User: Which surface of the target, an OmpA family protein from Acinetobacter baumannii, does this nanobody cover?

Target: MPGSITFDTNKSNIKDQYKPEIAKVAEKLSEYPNATARIEGHTDNTGPRKLNERLSLARANSVKSALVNEYNVDASRLSTQGFAWDQPIADNKTKEGRAMNRRVFATITGSRTVVVQPGQEAAAPAAAQ

Starting nanobody: QVQLQESGGGLVQPGGSLRLSCAASGSIFSRYLMGWYRQPPGKQREWVATITKRGLTIYADSVKGRFAISRDNAKNTVYLQMNDLKPEDTAVYYCNAYDDDYDSWGQGTQVTVSS

The two are predicted to dock like this:
Amino acid sequence: MPGSITFDTNKSNIKDQYKPEIAKVAEKLSEYPNATARIEGHTDNTGPRKLNERLSLARANSVKSALVNEYNVDASRLSTQGFAWDQPIADNKTKEGRAMNRRVFATITGSRTVVVQPGQEAAAPAAAQ
Amino acid sequence: QVQLQESGGGLVQPGGSLRLSCAASGSIFSRYLMGWYRQPPGKQREWVATITKRGLTIYADSVKGRFAISRDNAKNTVYLQMNDLKPEDTAVYYCNAYDDDYDSWGQGTQVTVSS
Repeated sequence: MPGSITFDTNKSNIKDQYKPEIAKVAEKLSEYPNATARIEGHTDNTGPRKLNERLSLARANSVKSALVNEYNVDASRLSTQGFAWDQPIADNKTKEGRAMNRRVFATITGSRTVVVQPGQEAAAPAAAQ
Repeated sequence: QVQLQESGGGLVQPGGSLRLSCAASGSIFSRYLMGWYRQPPGKQREWVATITKRGLTIYADSVKGRFAISRDNAKNTVYLQMNDLKPEDTAVYYCNAYDDDYDSWGQGTQVTVSS
């Protein structure tokens, strides 16, 4: 998801502005029944390490819970992982960079459809990751 | 490429109702995730409601129970029924269509709620 879902400091609730992004993930999973999603949570580099380990996982689990509860996605198709501050995408020394690092994004695997016509050799389908 | 045109905006008293329409042309409407956004005076554009390709609806907390999004794929149209309107609902309302990471936007229709 290029538009990562971001969070306020110490928060794991999904802001209304990002609920359409959840809908987009749910639609992709509905269109491709074998697809799975890996949901990754992150924090900025402020506060205690153990808090940020829990917070990053809580952020990922908030997105998973929305997919399961509001869109009836099978929980077995969703994995969550928290990364605390270990994978920043912006400068933690700035307020703006820390806001970008407080994020979740999802990677969907197995969503590509390959159309094979009779008598034609198909290109290899995109591998599920 | 889908082209979107909103209509149905206007001036309404608090507690009143309006129905917005968004007509789509130029592409296959049924494959789009459709939504309504609004931009209040002096504020950033904010999400209001989304309807999925299969008709599942979701709403911003501030409009739940008052607004209803619907779609008519045969008419290539998405609607926003707005009930119990409040001054805080005053905004330019924009229709949005999403497919494969591409967003298309309408020009907007003004809704003003005042006595």

Reply: A mostly helical, highly charged face spanning target Asp16 to Glu31, plus Tyr71. Numbering is sequential along each chain, with no antibody scheme. All structures and binding effects here are computed, not measured.

User: If we mutate binder Lys53 to Arg and Arg54 to Lys, does it hold on differently?

Reply: Not really; predicted binding is about the same. These CDR2 swaps preserve charge, position 53 still pairs with target Glu31 while adding a salt bridge to Glu27, and position 54 still hydrogen-bonds to target Ser30.

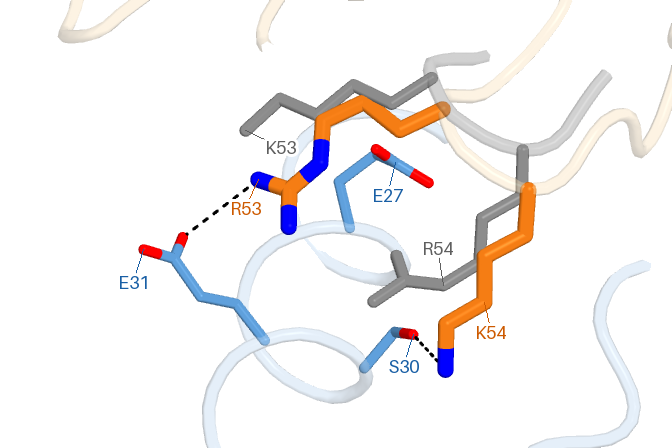
Lys53 to Arg and Arg54 to Lys near target Glu27, Ser30 and Glu31, with old side chains gray, new ones orange and target residues blue. Here and below, any dashes link polar atoms that lie close in one sampled model; the text counts only contacts that most of the models share.

User: Say whether Asp100 to Arg, in CDR3, raises binding.

Reply: It does in the prediction, and this becomes the working design. A salt bridge to target Lys28 gives way to a glancing contact with Glu31. The binder repositions, bringing its Ile58 against target Lys19 but breaking its Lys53 bridge to target Glu31. Positive charge may suit the nearby glutamates, though the contacts don't clearly explain the gain.

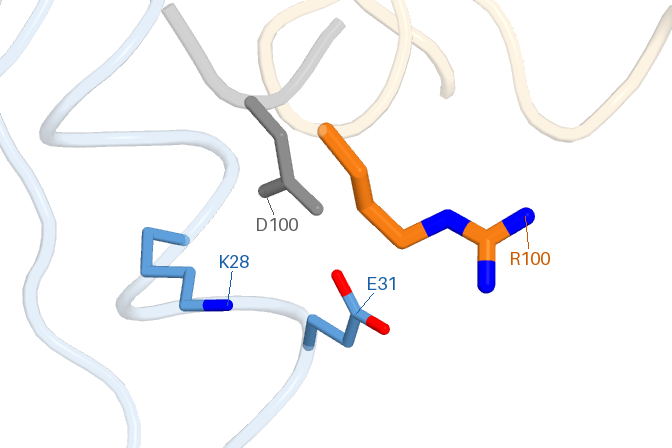
Asp100 to Arg, with target Lys28 and Glu31.

User: How would you describe the impact of Leu33 to Ile with Thr52 to Asp?

Reply: Negative, as modelled. Ile33 in CDR1 loses leucine's contact with target Ala23, and Asp52 puts negative charge beside target Glu27. Either could be responsible.

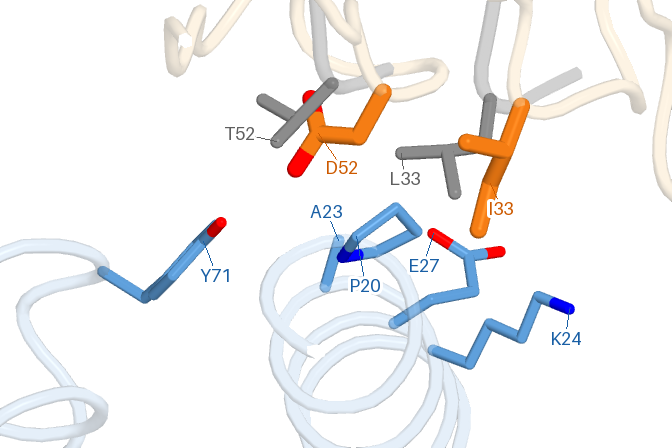
Leu33 to Ile and Thr52 to Asp, with target Ala23, Lys24 and Glu27.

User: Is Arg54 to His with Tyr98 to Phe worth pursuing?

Reply: Not for binding, which is predicted to stay level. His54 hydrogen-bonds to target Ser30, which arginine only grazes here, while binder Lys53 loses its backbone bond to target Glu27. Phe98 rests against target Lys24 as tyrosine does, suggesting the ring is enough.

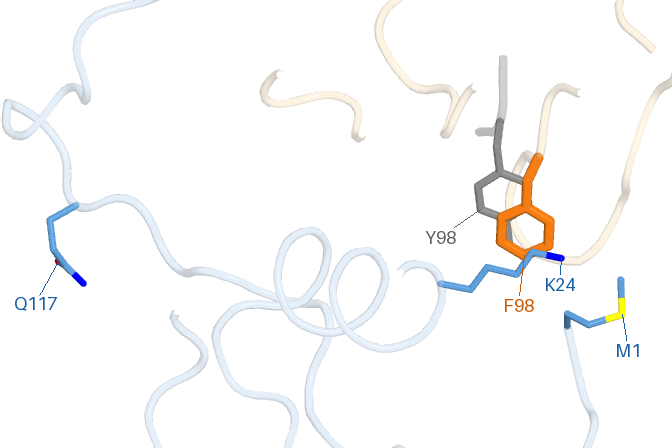
Tyr98 to Phe, with target Lys24.

User: With Leu56 to Tyr and Thr57 to Leu, does the grip change?

Reply: Yes, it is predicted to tighten, and both mutations join the working design. Tyr56 keeps leucine's contact with target Tyr71 and adds a hydrogen bond to its backbone. Neither residue at 57 steadily touches the target. Nearby, binder Thr52 gains a hydrogen bond to target Glu27.

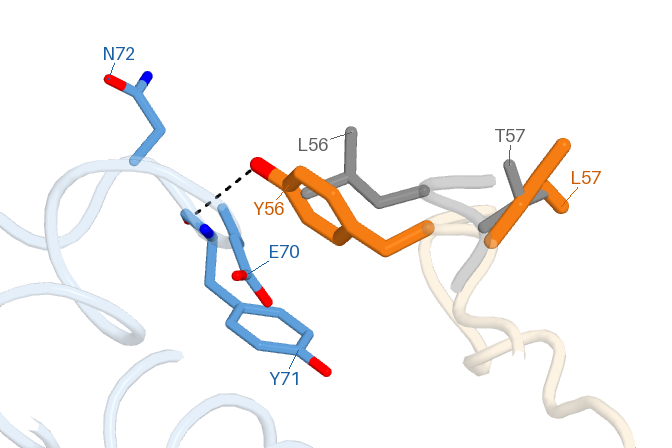
Leu56 to Tyr and Thr57 to Leu, with target Glu70, Tyr71 and Asn72.

User: Does Thr52 to Tyr raise binding?

Reply: It doesn't; predicted binding falls sharply, with no reliable docking. The ring is probably too large for the space where threonine meets target Glu27.

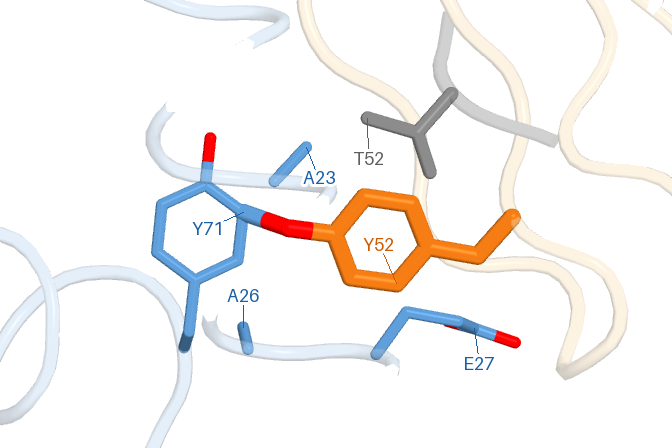
Thr52 to Tyr, with target Ala23, Ala26, Glu27 and Tyr71.

User: What is the impact of reverting Tyr56 to Leu?

Reply: Negative, the prediction says. Leucine still touches target Tyr71 but cannot hydrogen-bond to its backbone. With Leu57 retained, this trial isolates a benefit from Tyr56.

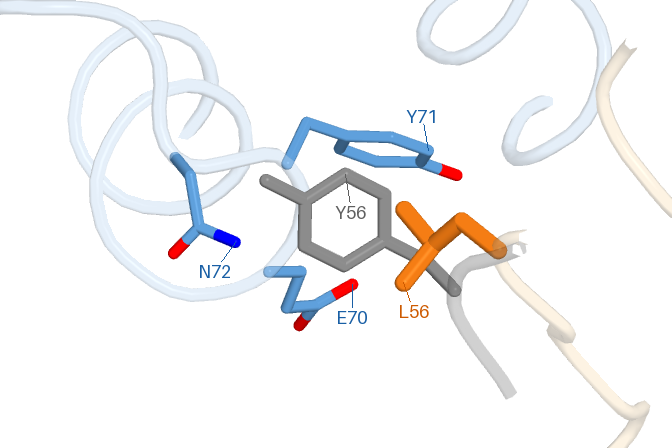
Tyr56 to Leu, with target Tyr71.

User: Is Thr52 to Ser worth pursuing?

Reply: No, it is expected to bind worse. Serine keeps a hydroxyl yet hardly reaches target Glu27. Binder Arg54 also loses a salt bridge to that glutamate, and binder Tyr56 its hydrogen bond. Threonine's methyl group may steady this arrangement.

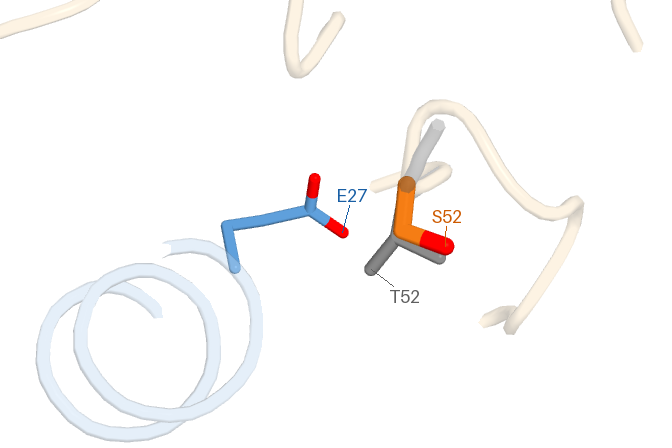
Thr52 to Ser, with target Glu27 and the old binder overlaid on the new pose.

User: If we swap Arg31 to Phe, does the binder hold differently?

Reply: Yes, it holds better in the model, so the working design takes Phe31. Neither side chain makes lasting target contact, so the effect looks indirect. The binder resettles, and its neighboring CDR1 residue Tyr32 now lies against target Glu27 and Lys28 and hydrogen-bonds to Glu31. Binder Lys53, Ile58 and Ala60 give up contacts.

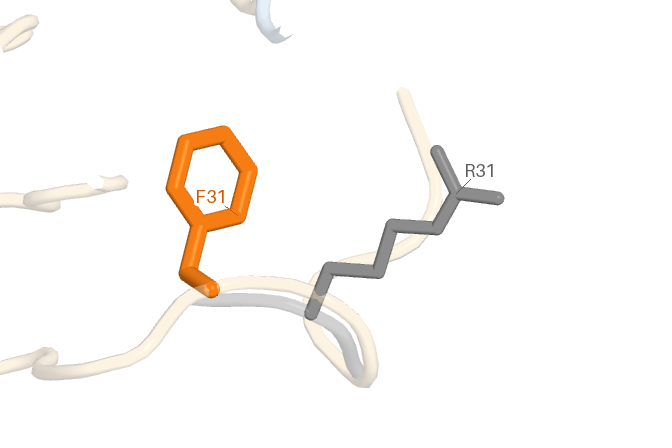
Arg31 to Phe, with the old binder overlaid on the new pose.

User: Say whether Arg54 to Lys alone raises binding.

Reply: It doesn't; predicted binding drops steeply. Arg54 now forms a salt bridge with target Glu27, hydrogen-bonds to the Ala26 backbone and leans on Ser30. Lysine keeps only the Ser30 contact, and binder Tyr32 disengages as the binder moves. The earlier paired swaps were probably tolerated because arginine was doing less then.

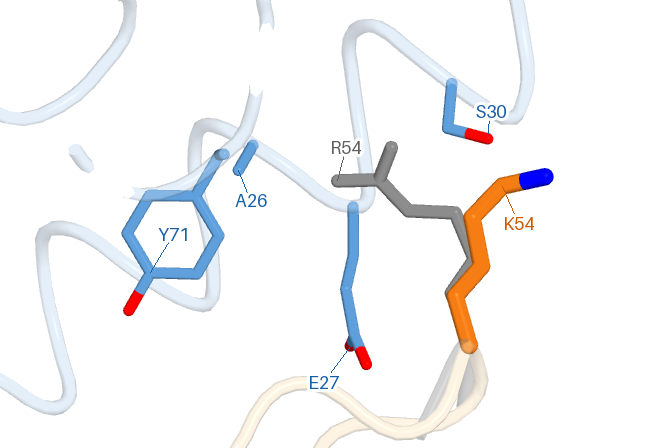
Arg54 to Lys, with target Ala26, Glu27 and Ser30.

User: How would you describe Leu33 to Asn?

Reply: Strongly negative in the prediction, which finds no trustworthy binding position. Leucine covers target Pro20, Ala23 and Lys24, a largely nonpolar patch that likely suits an amide poorly.

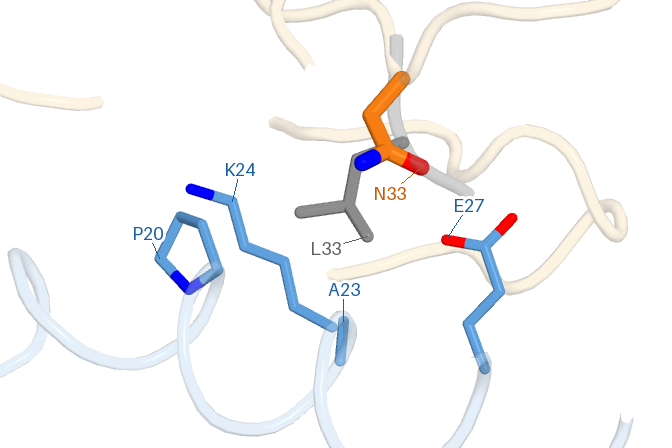
Leu33 to Asn, with target Pro20, Ala23 and Lys24.

User: Is Arg54 to Tyr worth pursuing?

Reply: No, it is predicted to bind far worse. Tyrosine contacts target Glu27 and Ser30 and bonds to Glu27 through the backbone, but the salt bridge and Ala26 bond disappear. Bulk apparently cannot replace them.

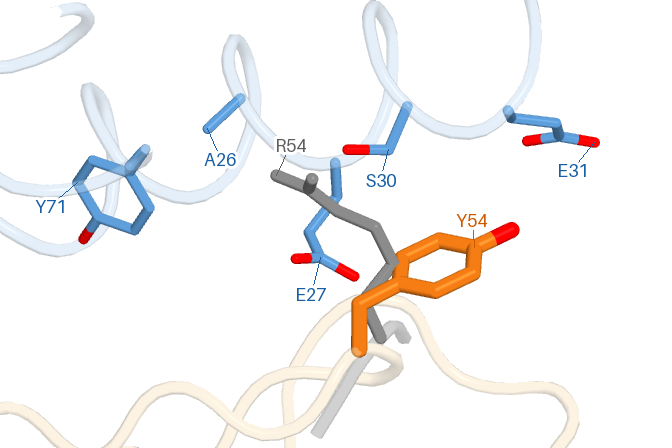
Arg54 to Tyr, with target Ala26, Glu27 and Ser30.

User: Do Tyr102 to Thr and Asp103 to Asn change the hold?

Reply: Yes, the modelled hold weakens. Neither CDR3 position steadily touches the target before or after, so the contacts don't explain it.

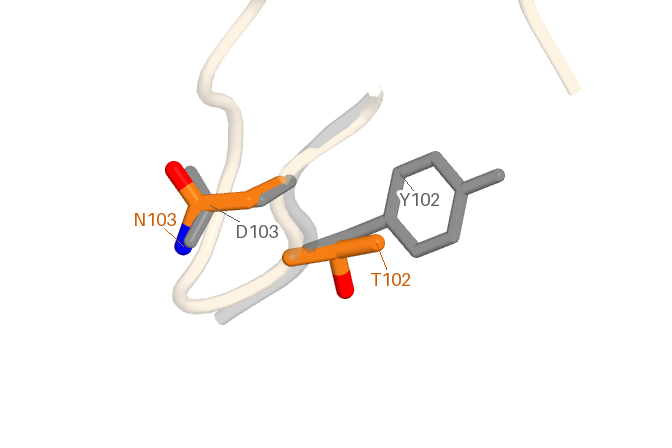
Tyr102 to Thr and Asp103 to Asn, with the old binder overlaid on the new pose.

User: Does Arg54 to His alone raise binding?

Reply: It doesn't; computed binding is much lower. Histidine hydrogen-bonds to target Glu27 and Ser30 but, being shorter and mostly neutral, supplies neither the salt bridge nor the Ala26 bond.

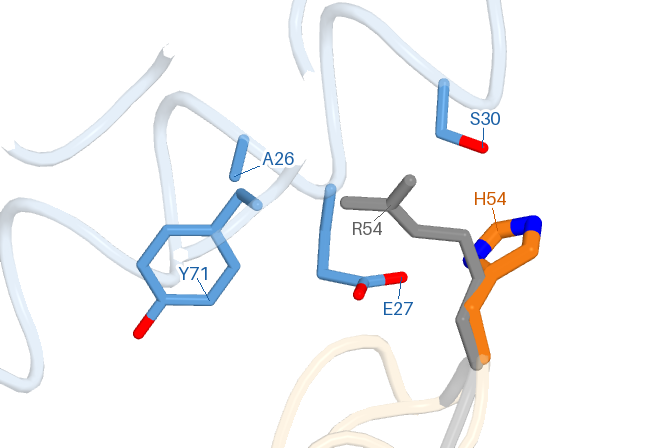
Arg54 to His, with target Ala26, Glu27 and Ser30.

User: What is the impact of Arg54 to Gln with Asp103 to Glu?

Reply: Strongly negative, by prediction. Gln54 engages only target Ser30, Glu103 brushes target Lys24, and binder Tyr32 loses its contacts as the binder moves. Losing arginine is the likelier cause, though the mutations are not separated.

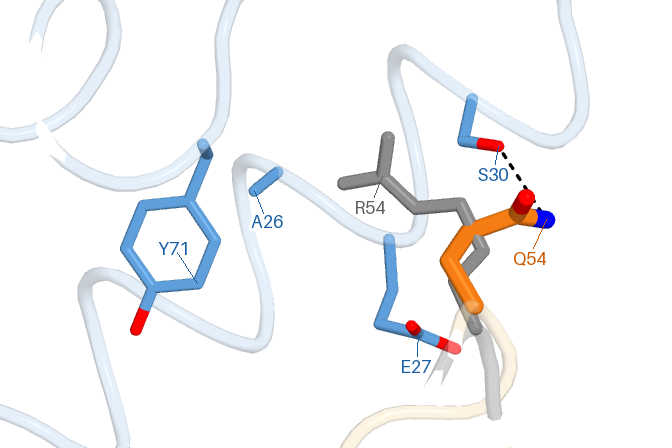
Arg54 to Gln, with target Ala26, Glu27 and Ser30.

User: Is Asp101 to Ala worth pursuing?

Reply: No, it is expected to bind worse. Neither residue has a persistent target contact, leaving the reason unclear.

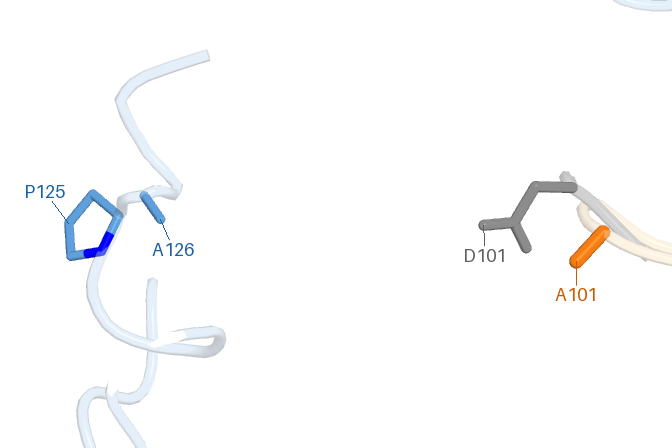
Asp101 to Ala, with target Pro125 and Ala126.

User: With Ile58 to Tyr, does the binder hold differently?

Reply: Yes, the predicted hold is far weaker, and no dependable complex emerges. Isoleucine lightly touches target Lys19, Pro20, Ala23 and Tyr71, so a ring may overfill that gap.

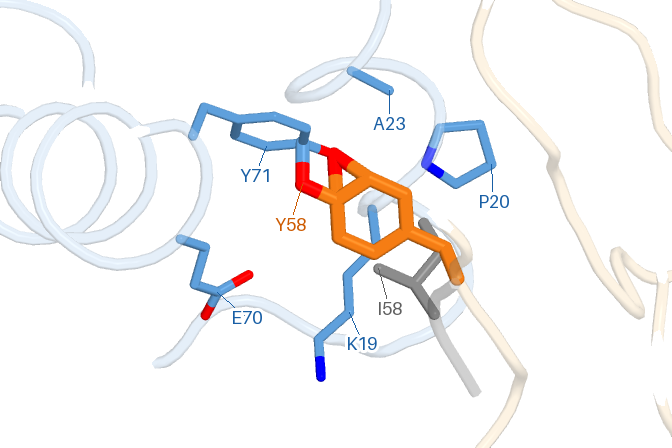
Ile58 to Tyr, with target Lys19, Pro20, Ala23 and Tyr71.

User: Say whether Arg54 to Ala raises binding.

Reply: It doesn't; predicted binding falls a long way. Alanine merely skims target Glu27, with none of arginine's polar bonds. The binder moves and its Tyr32 again lets go.

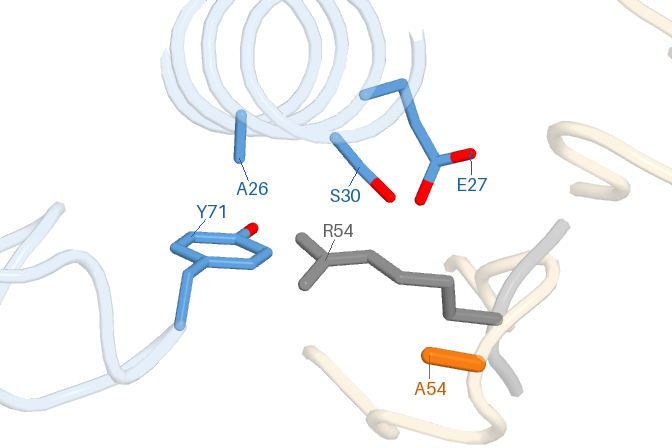
Arg54 to Ala, with target Ala26, Glu27 and Ser30.

User: Which design is best overall?

Reply: The one carrying Arg31 to Phe, Leu56 to Tyr, Thr57 to Leu and Asp100 to Arg. It is predicted to bind far better than the start, with a confidently modelled interface.

Final nanobody: QVQLQESGGGLVQPGGSLRLSCAASGSIFSFYLMGWYRQPPGKQREWVATITKRGYLIYADSVKGRFAISRDNAKNTVYLQMNDLKPEDTAVYYCNAYDRDYDSWGQGTQVTVSS

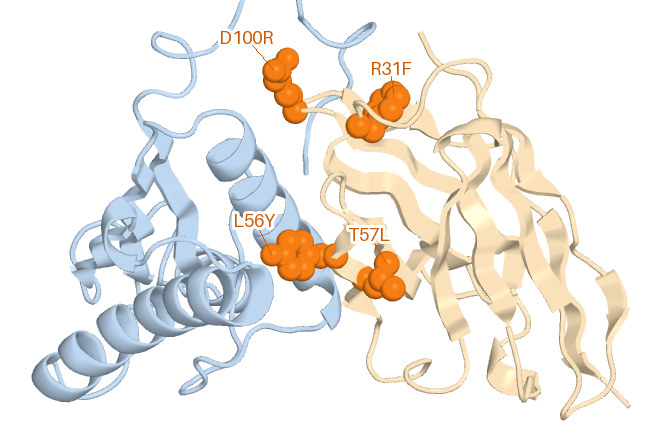
The final complex, with the target pale blue, the binder pale orange and changed side chains as orange spheres.

User: What does this target want from a binder?

Reply: The predictions favor surrounding target Glu27 with binder Arg54, for charge and hydrogen bonding, and compact Thr52. Target Glu31 takes a hydrogen bond from binder Tyr32 and a salt bridge from binder Arg100, which also hydrogen-bonds to the target's own Tyr32. Binder Phe31 appears to help indirectly.

The nonpolar patch suits binder Leu33, target Lys24 an aromatic ring at binder 98, and target Tyr71 a hydrogen-bonding tyrosine at binder 56. Framework Trp47 and Asp61 cover the target's Asp16 and Lys19 end, though no trial tests them.

The predictions argue against replacing binder Arg54 in this pose, large rings at 52 or 58, serine at 52, a polar residue at 33, and probably negative charge beside target Glu27. They also favor leaving binder residues 101 to 103 alone, despite their lack of steady contact.